The target is a PadR family transcriptional regulator from Chloroflexota.

Target sequence: MSKRRLPLEQTLLGFLMQEPMHGYDMHQQVEAELGQVWYMGISNIYGALKRLEQSDQVESTLVPQEGRPPRKVYQITPAGEQSFMDWLRQPVPVIREMRVEFPTKLYFFRALDLQGVDDLITAQEAVCREHVERLEHKAAQCAPHDINQLVFDFRRRQIEAIIDWLPTCGEEI

Starting binder: QPEPMDDDEFASYITYYLEQDEIDAVFAALARGPAAAIAALRALLGDDLFEILSRDYGLDDADIIRFLRRMARRR

The two are predicted to dock like this:
């Protein structure tokens, strides 16, 4: 079956690390904090919550409301906490995915007042340097005057800019 | 095999990989016509990420155009 590549479930677990909440409030928080860069609609949120519940990463209870149908309030489980923390501590392996996923992880380190952001930054730098090494190797294999040497050098310099930026993330958190 | 994609899932996929100015460029291309929009989206996502839409979600170009038009109207 199709595999989900986007970290929506882990993101929702991060919000539930703060407090139990119902899906509407969760959607509003996601939109407020991440909506400028990554769209997540209400159907995404409830679909992800259903999958998280099926995997025992969250639980729900029905809470009565005055004059309205009861709402489900979701609460993270110990399995969900472990899954979130495992994800949070892993560097983003695909440089292109850093645009959304890496700031999302930084947001949660700050929002949850967690230790270990420097370890994540160090691990992320190591991933970036591995990509730089591969690009250097490709450039070294180019024939003389091969335009691809410039292409690999351009890509390498873009990643080195990310590497230069990473220490500033630790100072701002 | 392919799983259905709804408007929210499509928008989530597009905004995860493209910056707003790139998305705006796809919408500008859509105003010129469906072929221009498909070409712009493929160029910006790259072949691998574009082909996931057909391979994993079963979307053909017409499906993608319908999603793009609905996404543009939500702006």
């Amino acid at each position: 079956m199709s595999k989900r590549r986007l970290p929506l479930e882990q993101t929702l677990l991060g919000f539930l690390m703060q407090e139990p909440m119902h899906g509407y409030d969760m959607h509003q928080q996601v939109e407020a904090e991440l909506g400028q860069v990554w769209y997540m609609g209400i159907s995404n949120i409830y679909g992800a919550l259903k999958r998280l519940e099926q995997s025992d990463q969250v639980e729900s209870t029905l809470v009565p409301q005055e004059g309205r149908p009861p709402r489900k309030v979701y609460q993270i489980t110990p399995a969900g906490e472990q899954s979130f923390m495992d994800w949070l501590r892993q560097p983003v392996p695909v440089i292109r995915e850093m645009r959304v996923e890496f700031p999302t992880k930084l947001y949660f380190f700050r929002a949850l007042d967690l230790q270990g952001v420097d370890d994540l930054i160090t691990a992320q730098e190591a991933v970036c340097r591995e990509h730089v090494e591969r690009l250097e190797h490709k450039a070294a294999q180019c024939a003389p005057h091969d335009i691809n040497q410039l292409v690999f050098d351009f890509r390498r310099r873009q990643i080195e800019a990310i590497i230069d930026w990473l220490p500033t993330c630790g100072e701002e958190i | 095999q392919p799983e259905p994609m709804d408007d929210d899932e499509f928008a989530s996929y597009i905004t995860y990989y493209l910056e707003q100015d790139e998305i705006d460029a796809v919408f500008a291309a859509l105003a010129r016509g469906p072929a221009a929009a498909i070409a712009a989206l493929r160029a910006l996502l790259g072949d691998d990420l574009f082909e996931i839409l057909s391979r994993d979600y079963g979307l053909d170009d017409a499906d993608i155009i319908r999603f793009l038009r609905r996404m543009a109207r939500r702006r």

Every structure and binding change described here is predicted by computation, and none has been observed in an experiment.

What does Thr15→Trp + Leu45→His do to the starting binder, our first reference? Thr15 rests against target Trp38 and Tyr39 and hydrogen bonds to the Tyr39 backbone. The backbone of binder Leu45 bonds to target Arg96.

Prediction: The variant ranks lower. Trp15 loses the Trp38 contact and the Tyr39 bond, while His45 leans on Arg96 without bonding to it. An indole may be a poor substitute for a small hydroxyl here, though either mutation could be responsible.

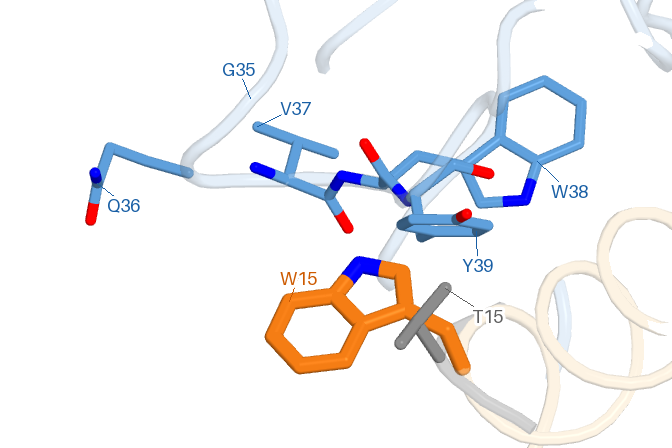
Thr15→Trp near target Trp38 and Tyr39, with the old side chain gray, the new one orange and the target blue. These views use one predicted model apiece and draw its polar contacts as dashes; the text counts only contacts that most of the models share.

How does Tyr13→Arg + Leu18→Lys fare? Binder Tyr13 grazes target Leu6, and Leu18 bonds through its backbone to target Arg99.

Prediction: The calculation strongly disfavors this step and finds no reliable binding pose. Added positive charge near the target's arginines is a plausible cause.

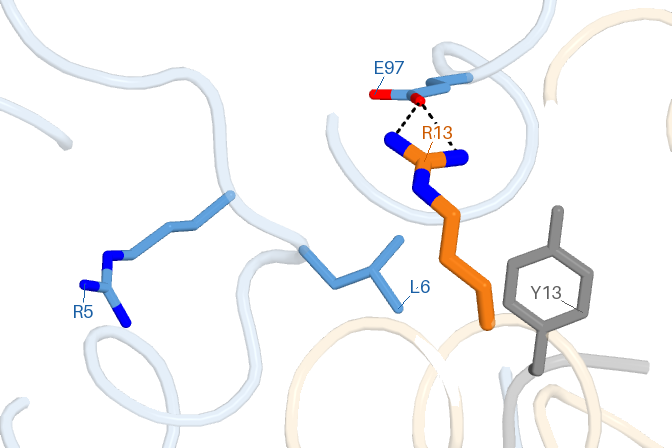
Tyr13→Arg beside target Arg5, Leu6 and Glu97.

What about Ser12→Asn + Glu19→Pro? Ser12, in the binder's first helix, hydrogen bonds to target Trp38 and the Tyr39 backbone. Glu19, in the following loop, lies against target Arg99.

Prediction: The modelled interface improves, and this becomes the reference. Asn12 gives up a side-chain bond to Trp38 but packs against it and target Asn44, still bonding to the Tyr39 backbone. Pro19 stays against Arg99, and binder Asp48 gains a salt bridge to target Arg96. The amide may fill its site better, or proline may stiffen the loop.

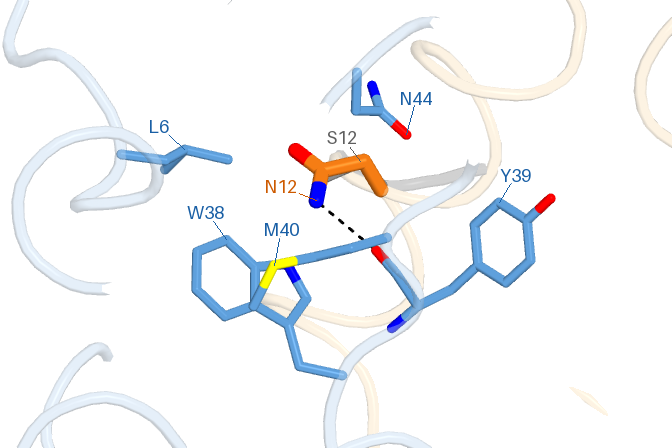
Ser12→Asn among target Trp38, Tyr39 and Asn44.

Does Glu3→Asp + Asp8→Pro + Leu18→Met help or hurt? Binder Glu3 has no stable partner, and Leu18 has its backbone bond to target Arg99. Asp8 nestles against target Tyr39, Gly41 and Ser43, hydrogen bonding to Tyr39, Ser43 and Asn44.

Prediction: It is expected to hurt badly, and no convincing complex emerges. Losing the Asp8 carboxylate is the likeliest reason, since proline's side chain cannot hydrogen bond.

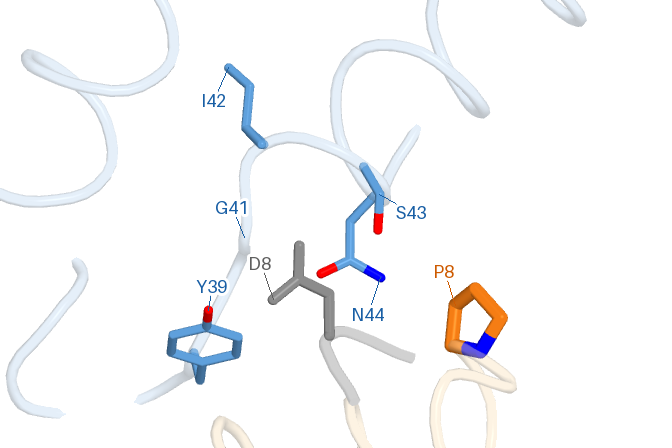
Asp8→Pro overlaid on the reference pose, near target Tyr39, Gly41 and Ser43.

What follows from Asp8→Asn + Leu49→Gln + Tyr57→Gln? Binder Asp8 holds that same polar network, Leu49 sits against target Arg96, and Tyr57 brushes target Lys3.

Prediction: This ranks far lower, with no dependable pose. Asparagine keeps aspartate's shape, so the charge may matter, but the glutamines could also weaken packing in the binder's fourth helix.

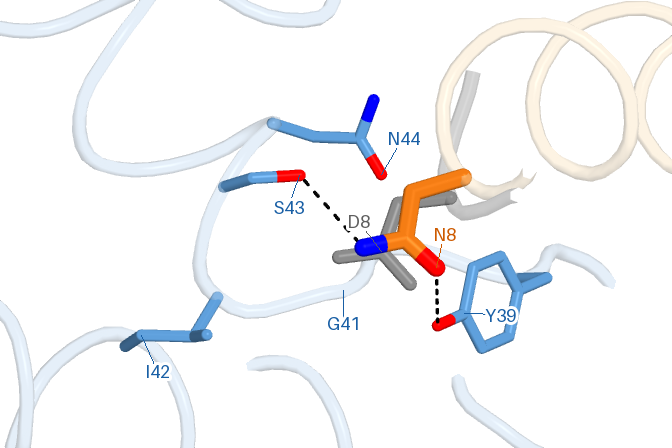
Asp8→Asn beside target Tyr39, Gly41 and Ser43.

Does Gln20→Phe + Ala72→Arg make a difference? Neither binder residue, in the second and fifth helices respectively, has a lasting target contact.

Prediction: The pair is predicted to be neutral, so the reference stays. Phe20 reaches target Gln36 and Val37, while Arg72 finds no partner. Contacts around target Arg96 shuffle and the Asp48 salt bridge disappears, perhaps offsetting the new packing.

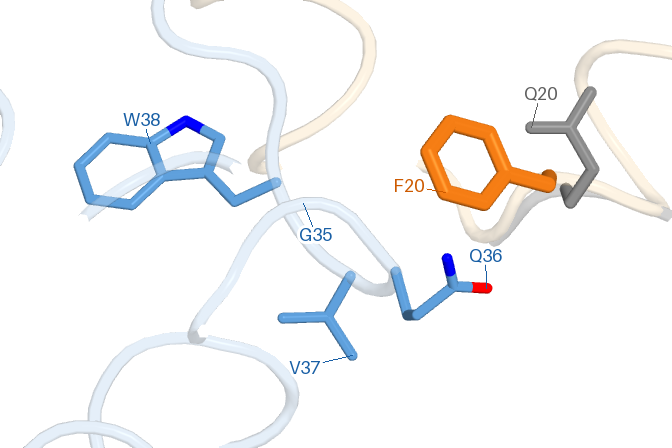
Gln20→Phe next to target Gln36, Val37 and Trp38.

How about Glu9→Ala + Tyr57→Lys? Binder Glu9 only skims target Asn44, as Tyr57 does target Lys3.

Prediction: The calculation heavily disfavors the pair and cannot place the binder with confidence. Such faint contacts do not explain this. Both mutations make the binder more positive, which may suit the target's basic patches poorly.

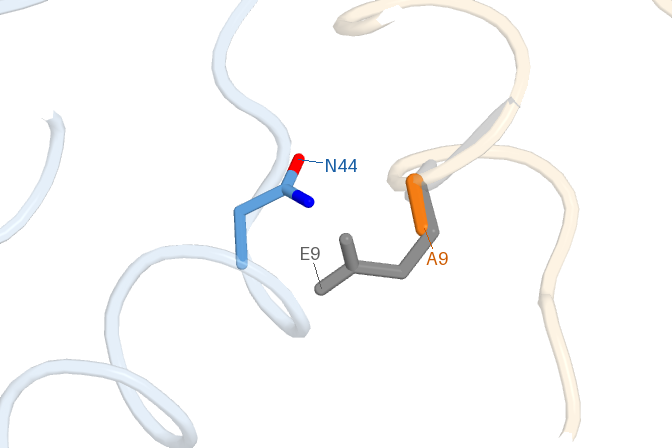
Glu9→Ala overlaid on the reference pose, near target Asn44.

What happens with Leu18→Ile + Gln20→Phe + Ala37→Gly? Binder Leu18 bonds to target Arg99 by its backbone, while Gln20 and Ala37 make no persistent contact.

Prediction: This step is predicted to be beneficial and becomes the reference. Ile18 keeps the backbone bond, Gly37 stays off the target, and Phe20 now covers target Trp38 as well as Gln36 and Val37. Binder Tyr17 gains contacts with target Arg4 and Arg96, although the Asp48 salt bridge goes. Since Phe20 appeared earlier without a net gain, its companions may matter, perhaps by positioning the ring on this largely hydrophobic patch.

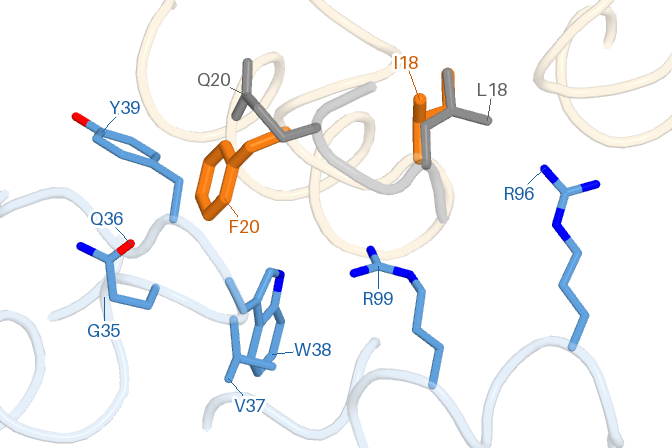
Gln20→Phe and Leu18→Ile with target Gln36, Val37, Trp38 and Arg99.

What is the effect of Asn12→Tyr + Thr15→Glu + Phe20→Met? Binder Asn12 and Thr15 both hydrogen bond to the backbone of target Tyr39, and Phe20 covers target residues 36 to 38.

Prediction: The modelled interface deteriorates sharply, leaving no trustworthy pose. Larger side chains at 12 and 15 probably crowd the target loop, and the ring at 20 is lost too.

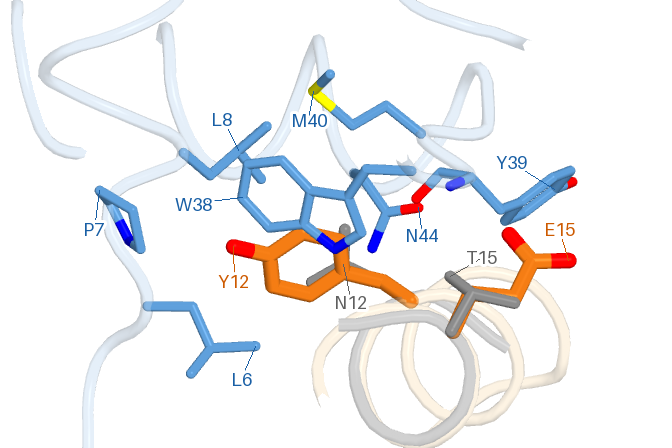
Asn12→Tyr and Thr15→Glu overlaid on the reference pose, near target Trp38, Tyr39 and Asn44.

Where does Asp6→Ser + Ala11→Asn land? Binder Asp6 hydrogen bonds to target Ser43, and Ala11 sits against target Tyr39.

Prediction: It ranks lower. Ser6 hardly reaches Ser43, while Asn11 still meets Tyr39. The lost bond may be the cost, or asparagine may suit the helix and the aromatic neighbor less well than alanine.

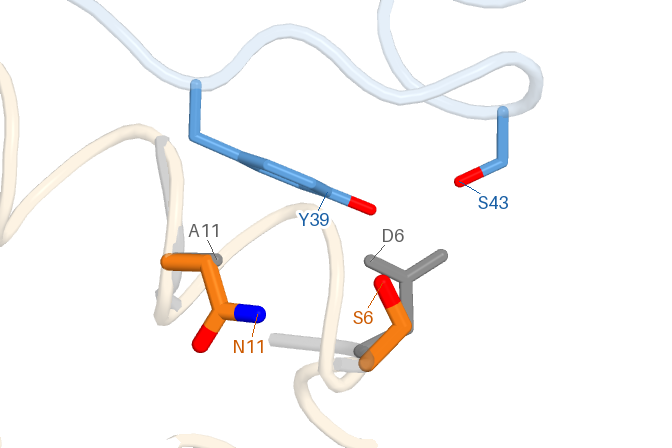
Ala11→Asn and Asp6→Ser beside target Tyr39 and Ser43.

What if acids trade lengths, in Glu3→Asp + Asp8→Glu + Glu9→Asp? Binder Glu3 now lies against target Lys3, Asp8 bonds along target Tyr39 and Ile42 to Asn44, and Glu9 grazes Asn44.

Prediction: The step is expected to hurt a great deal. Glu8 keeps most of the bonds but loses its packing on Ser43 and its backbone bond to Asn44. Asp9 gains a bond to Asn44, and Asp3 draws away from Lys3. With charge unchanged, geometry seems to matter, though these modest shifts hardly account for so large a drop.

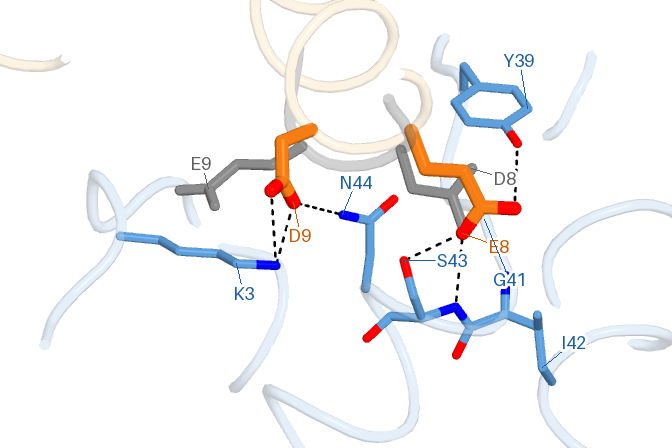
Asp8→Glu and Glu9→Asp near target Tyr39, Ser43 and Asn44.

How does Thr15→Ser + Tyr57→Phe + Met71→Phe compare? Binder Thr15 packs and bonds at target Tyr39, Tyr57 brushes target Lys3 and Arg4, and Met71 has no regular partner.

Prediction: The calculation favors it, making it the reference. Ser15 keeps the hydrogen bonds and also meets target Trp38, while binder Phe20 extends to Tyr39. Phe57 leaves the target, Phe71 grazes Tyr39, and binder Tyr17 loses its Arg4 bond. Dropping a methyl at 15 may let the helix settle closer, though no variant tests that alone.

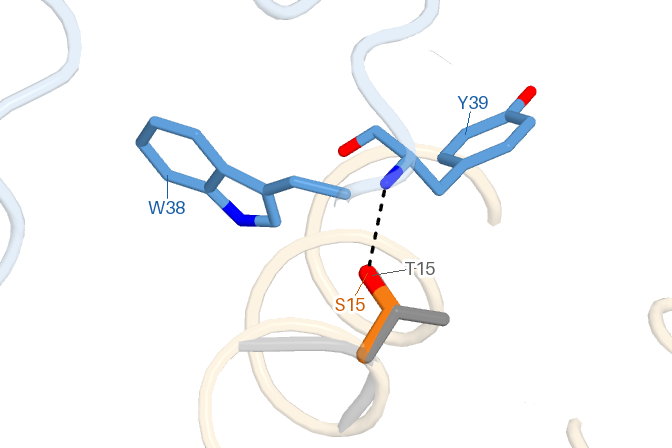
Thr15→Ser beside target Trp38 and Tyr39.

What do the hydrophobic swaps Ile18→Leu + Leu44→Phe + Ile52→Leu bring? The backbones of binder Ile18 and Leu44 bond to target Arg99 and Arg96 respectively, and Ile52 skims target Arg5.

Prediction: They are predicted to be deleterious. Both bonds survive, but Leu52 loses touch with the target and binder Tyr17 loses its backbone bond to Arg96. Altered packing within the binder may displace the backbone that receives this arginine.

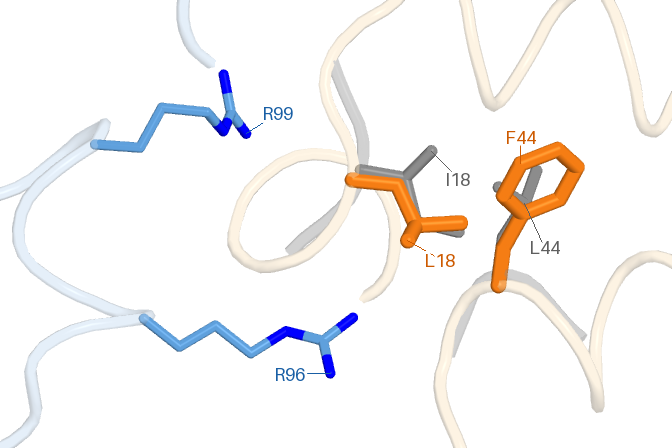
Ile18→Leu and Leu44→Phe near target Arg96 and Arg99.

And Asn12→Ala + Phe20→Asn + Phe57→Tyr? Binder Asn12 engages target Trp38, Tyr39 and Asn44, Phe20 spans target residues 36 to 39, and Phe57 is clear of the target.

Prediction: The variant ranks much lower. Ala12 retains only its backbone bond to Trp38, Asn20 replaces broad packing with a bond to the Gln36 backbone, and Tyr57 adds no contact. Binder Asp8 and Tyr17 lose backbone bonds too. Stripping contact from the target loop at both 12 and 20 is the probable cause.

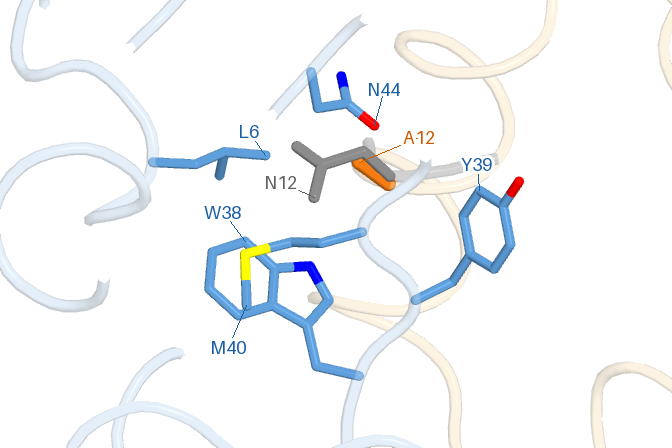
Asn12→Ala among target Trp38, Tyr39 and Asn44.

Does Ile38→Val + Ser54→Thr + Phe67→Lys register? These binder residues sit in the third, fourth and fifth helices, none in regular contact with the target.

Prediction: The ranking is essentially unchanged, and the reference stays. The replacements also remain off the interface, which probably explains the tolerance, although binder Phe71 settles against target Tyr39.

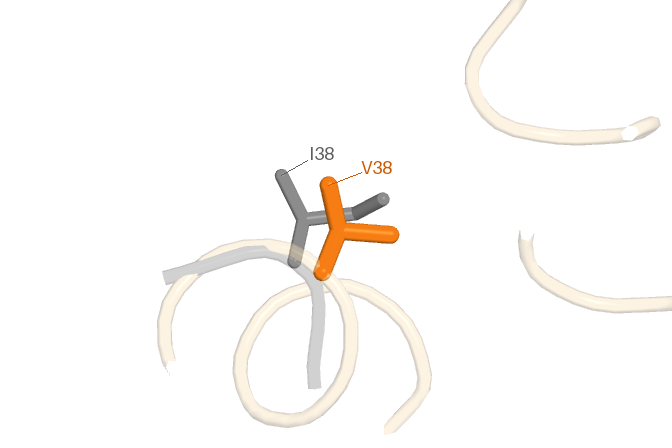
Ile38→Val in the binder, with no target residue near enough to draw.

What comes of Ile52→Val + Phe57→Tyr + Arg74→Ala? Binder Ile52 grazes target Arg5, Phe57 has no partner, and Arg74 hydrogen bonds to target Tyr39.

Prediction: The calculation shows no real preference, so nothing is carried forward. Val52 and Ala74 lose their contacts, while Tyr57 bonds to target Lys3. These changes may cancel, or each may matter little.

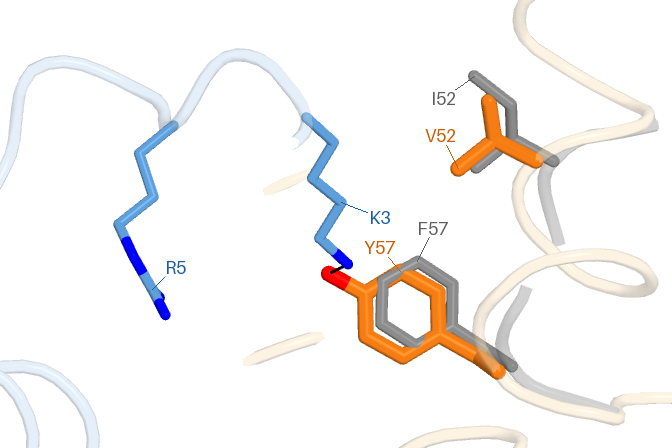
Phe57→Tyr and Ile52→Val near target Lys3 and Arg5.

What about Tyr16→Trp + Leu44→Tyr + Phe57→Arg? Binder Tyr16 is surrounded by target Leu6, Pro7, Trp38, Glu97 and Val100, and hydrogen bonds to Glu101 and, by its backbone, Arg99. Leu44 has its backbone bond to target Arg96, and Phe57 makes no contact.

Prediction: This is predicted to be strongly deleterious, with no credible pose. Tryptophan is bulkier and lacks tyrosine's hydroxyl, so it probably fits this pocket badly. Extra bulk at 44 and positive charge at 57 could also contribute.

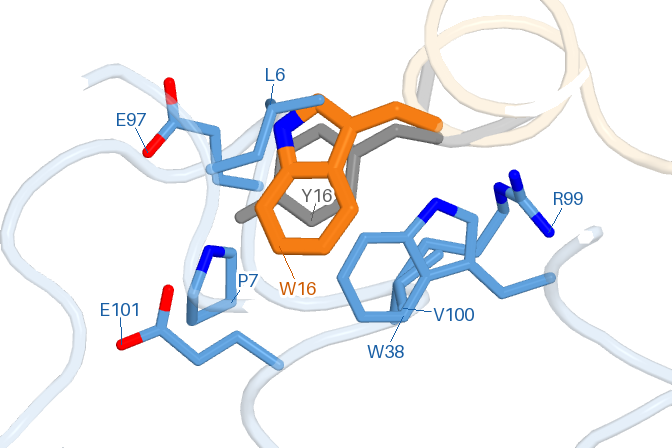
Tyr16→Trp overlaid on the reference pose, among target Leu6, Trp38, Val100 and Glu101.

How does Phe57→Tyr + Arg74→Ala fare as a pair? Binder Phe57 stands apart from the target, while Arg74 bonds to target Tyr39.

Prediction: It ranks about level with the reference, which stays. Neither new residue holds a target contact, and binder Ser15 stops packing against Tyr39. With no Lys3 bond to compensate this time, the Arg74 bond looks dispensable.

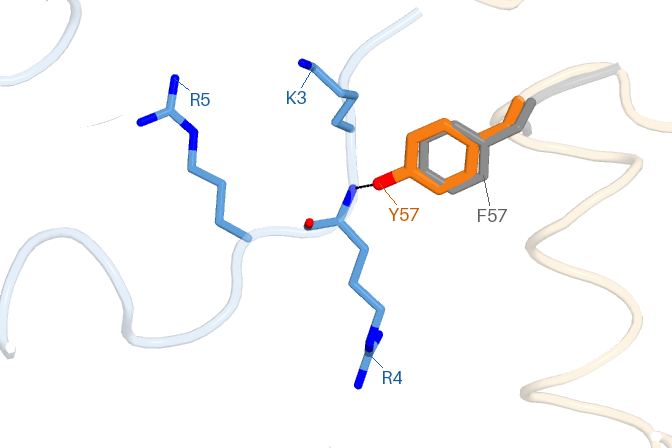
Phe57→Tyr near target Lys3, Arg4 and Arg5.

The best design overall carries Ser12→Asn + Thr15→Ser + Leu18→Ile + Glu19→Pro + Gln20→Phe + Ala37→Gly + Tyr57→Phe + Met71→Phe. It ranks far higher than the start, with a confidently predicted interface.

Final binder: QPEPMDDDEFANYISYYIPFDEIDAVFAALARGPAAGIAALRALLGDDLFEILSRDFGLDDADIIRFLRRFARRR

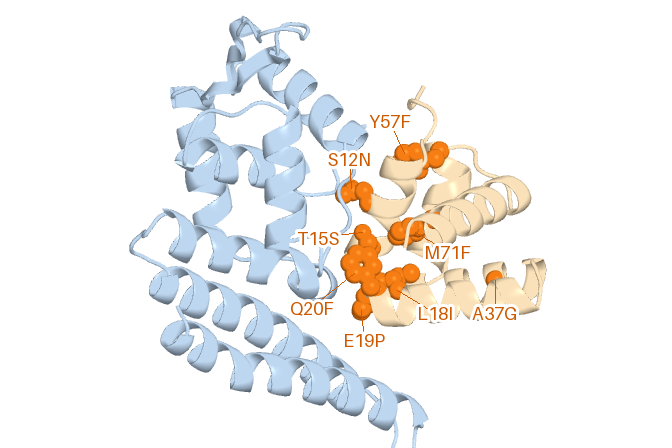
The final complex, with the target pale blue, the binder pale orange and side chains that differ from the start as orange spheres.

So what does this target want? Mutations always came in groups, so preferences at single positions are inferences. The predictions favor a first helix fitted closely to target residues 38 to 44: aspartates at binder positions 6 and 8 for Ser43 and its neighbors, alanine at 11 against Tyr39, a compact amide at 12 and a small hydroxyl at 15. They favor keeping Tyr16 in its pocket, bonded to target Glu101, and Tyr17 against target Leu6, Arg96 and Glu97. Next come Ile18 and Pro19 at target Arg99, and an aromatic ring at 20 across target residues 36 to 39. Leucines at binder positions 44, 45 and 49 meet target Arg96, the first two through their backbones.

The calculation disfavors variants that replace Asp8, even conservatively, put bulky residues at 12, 15, 16 or 44, or add positive charge at 13, 18 or 57. It leaves more freedom at binder positions 38, 54, 67, 72 and 74.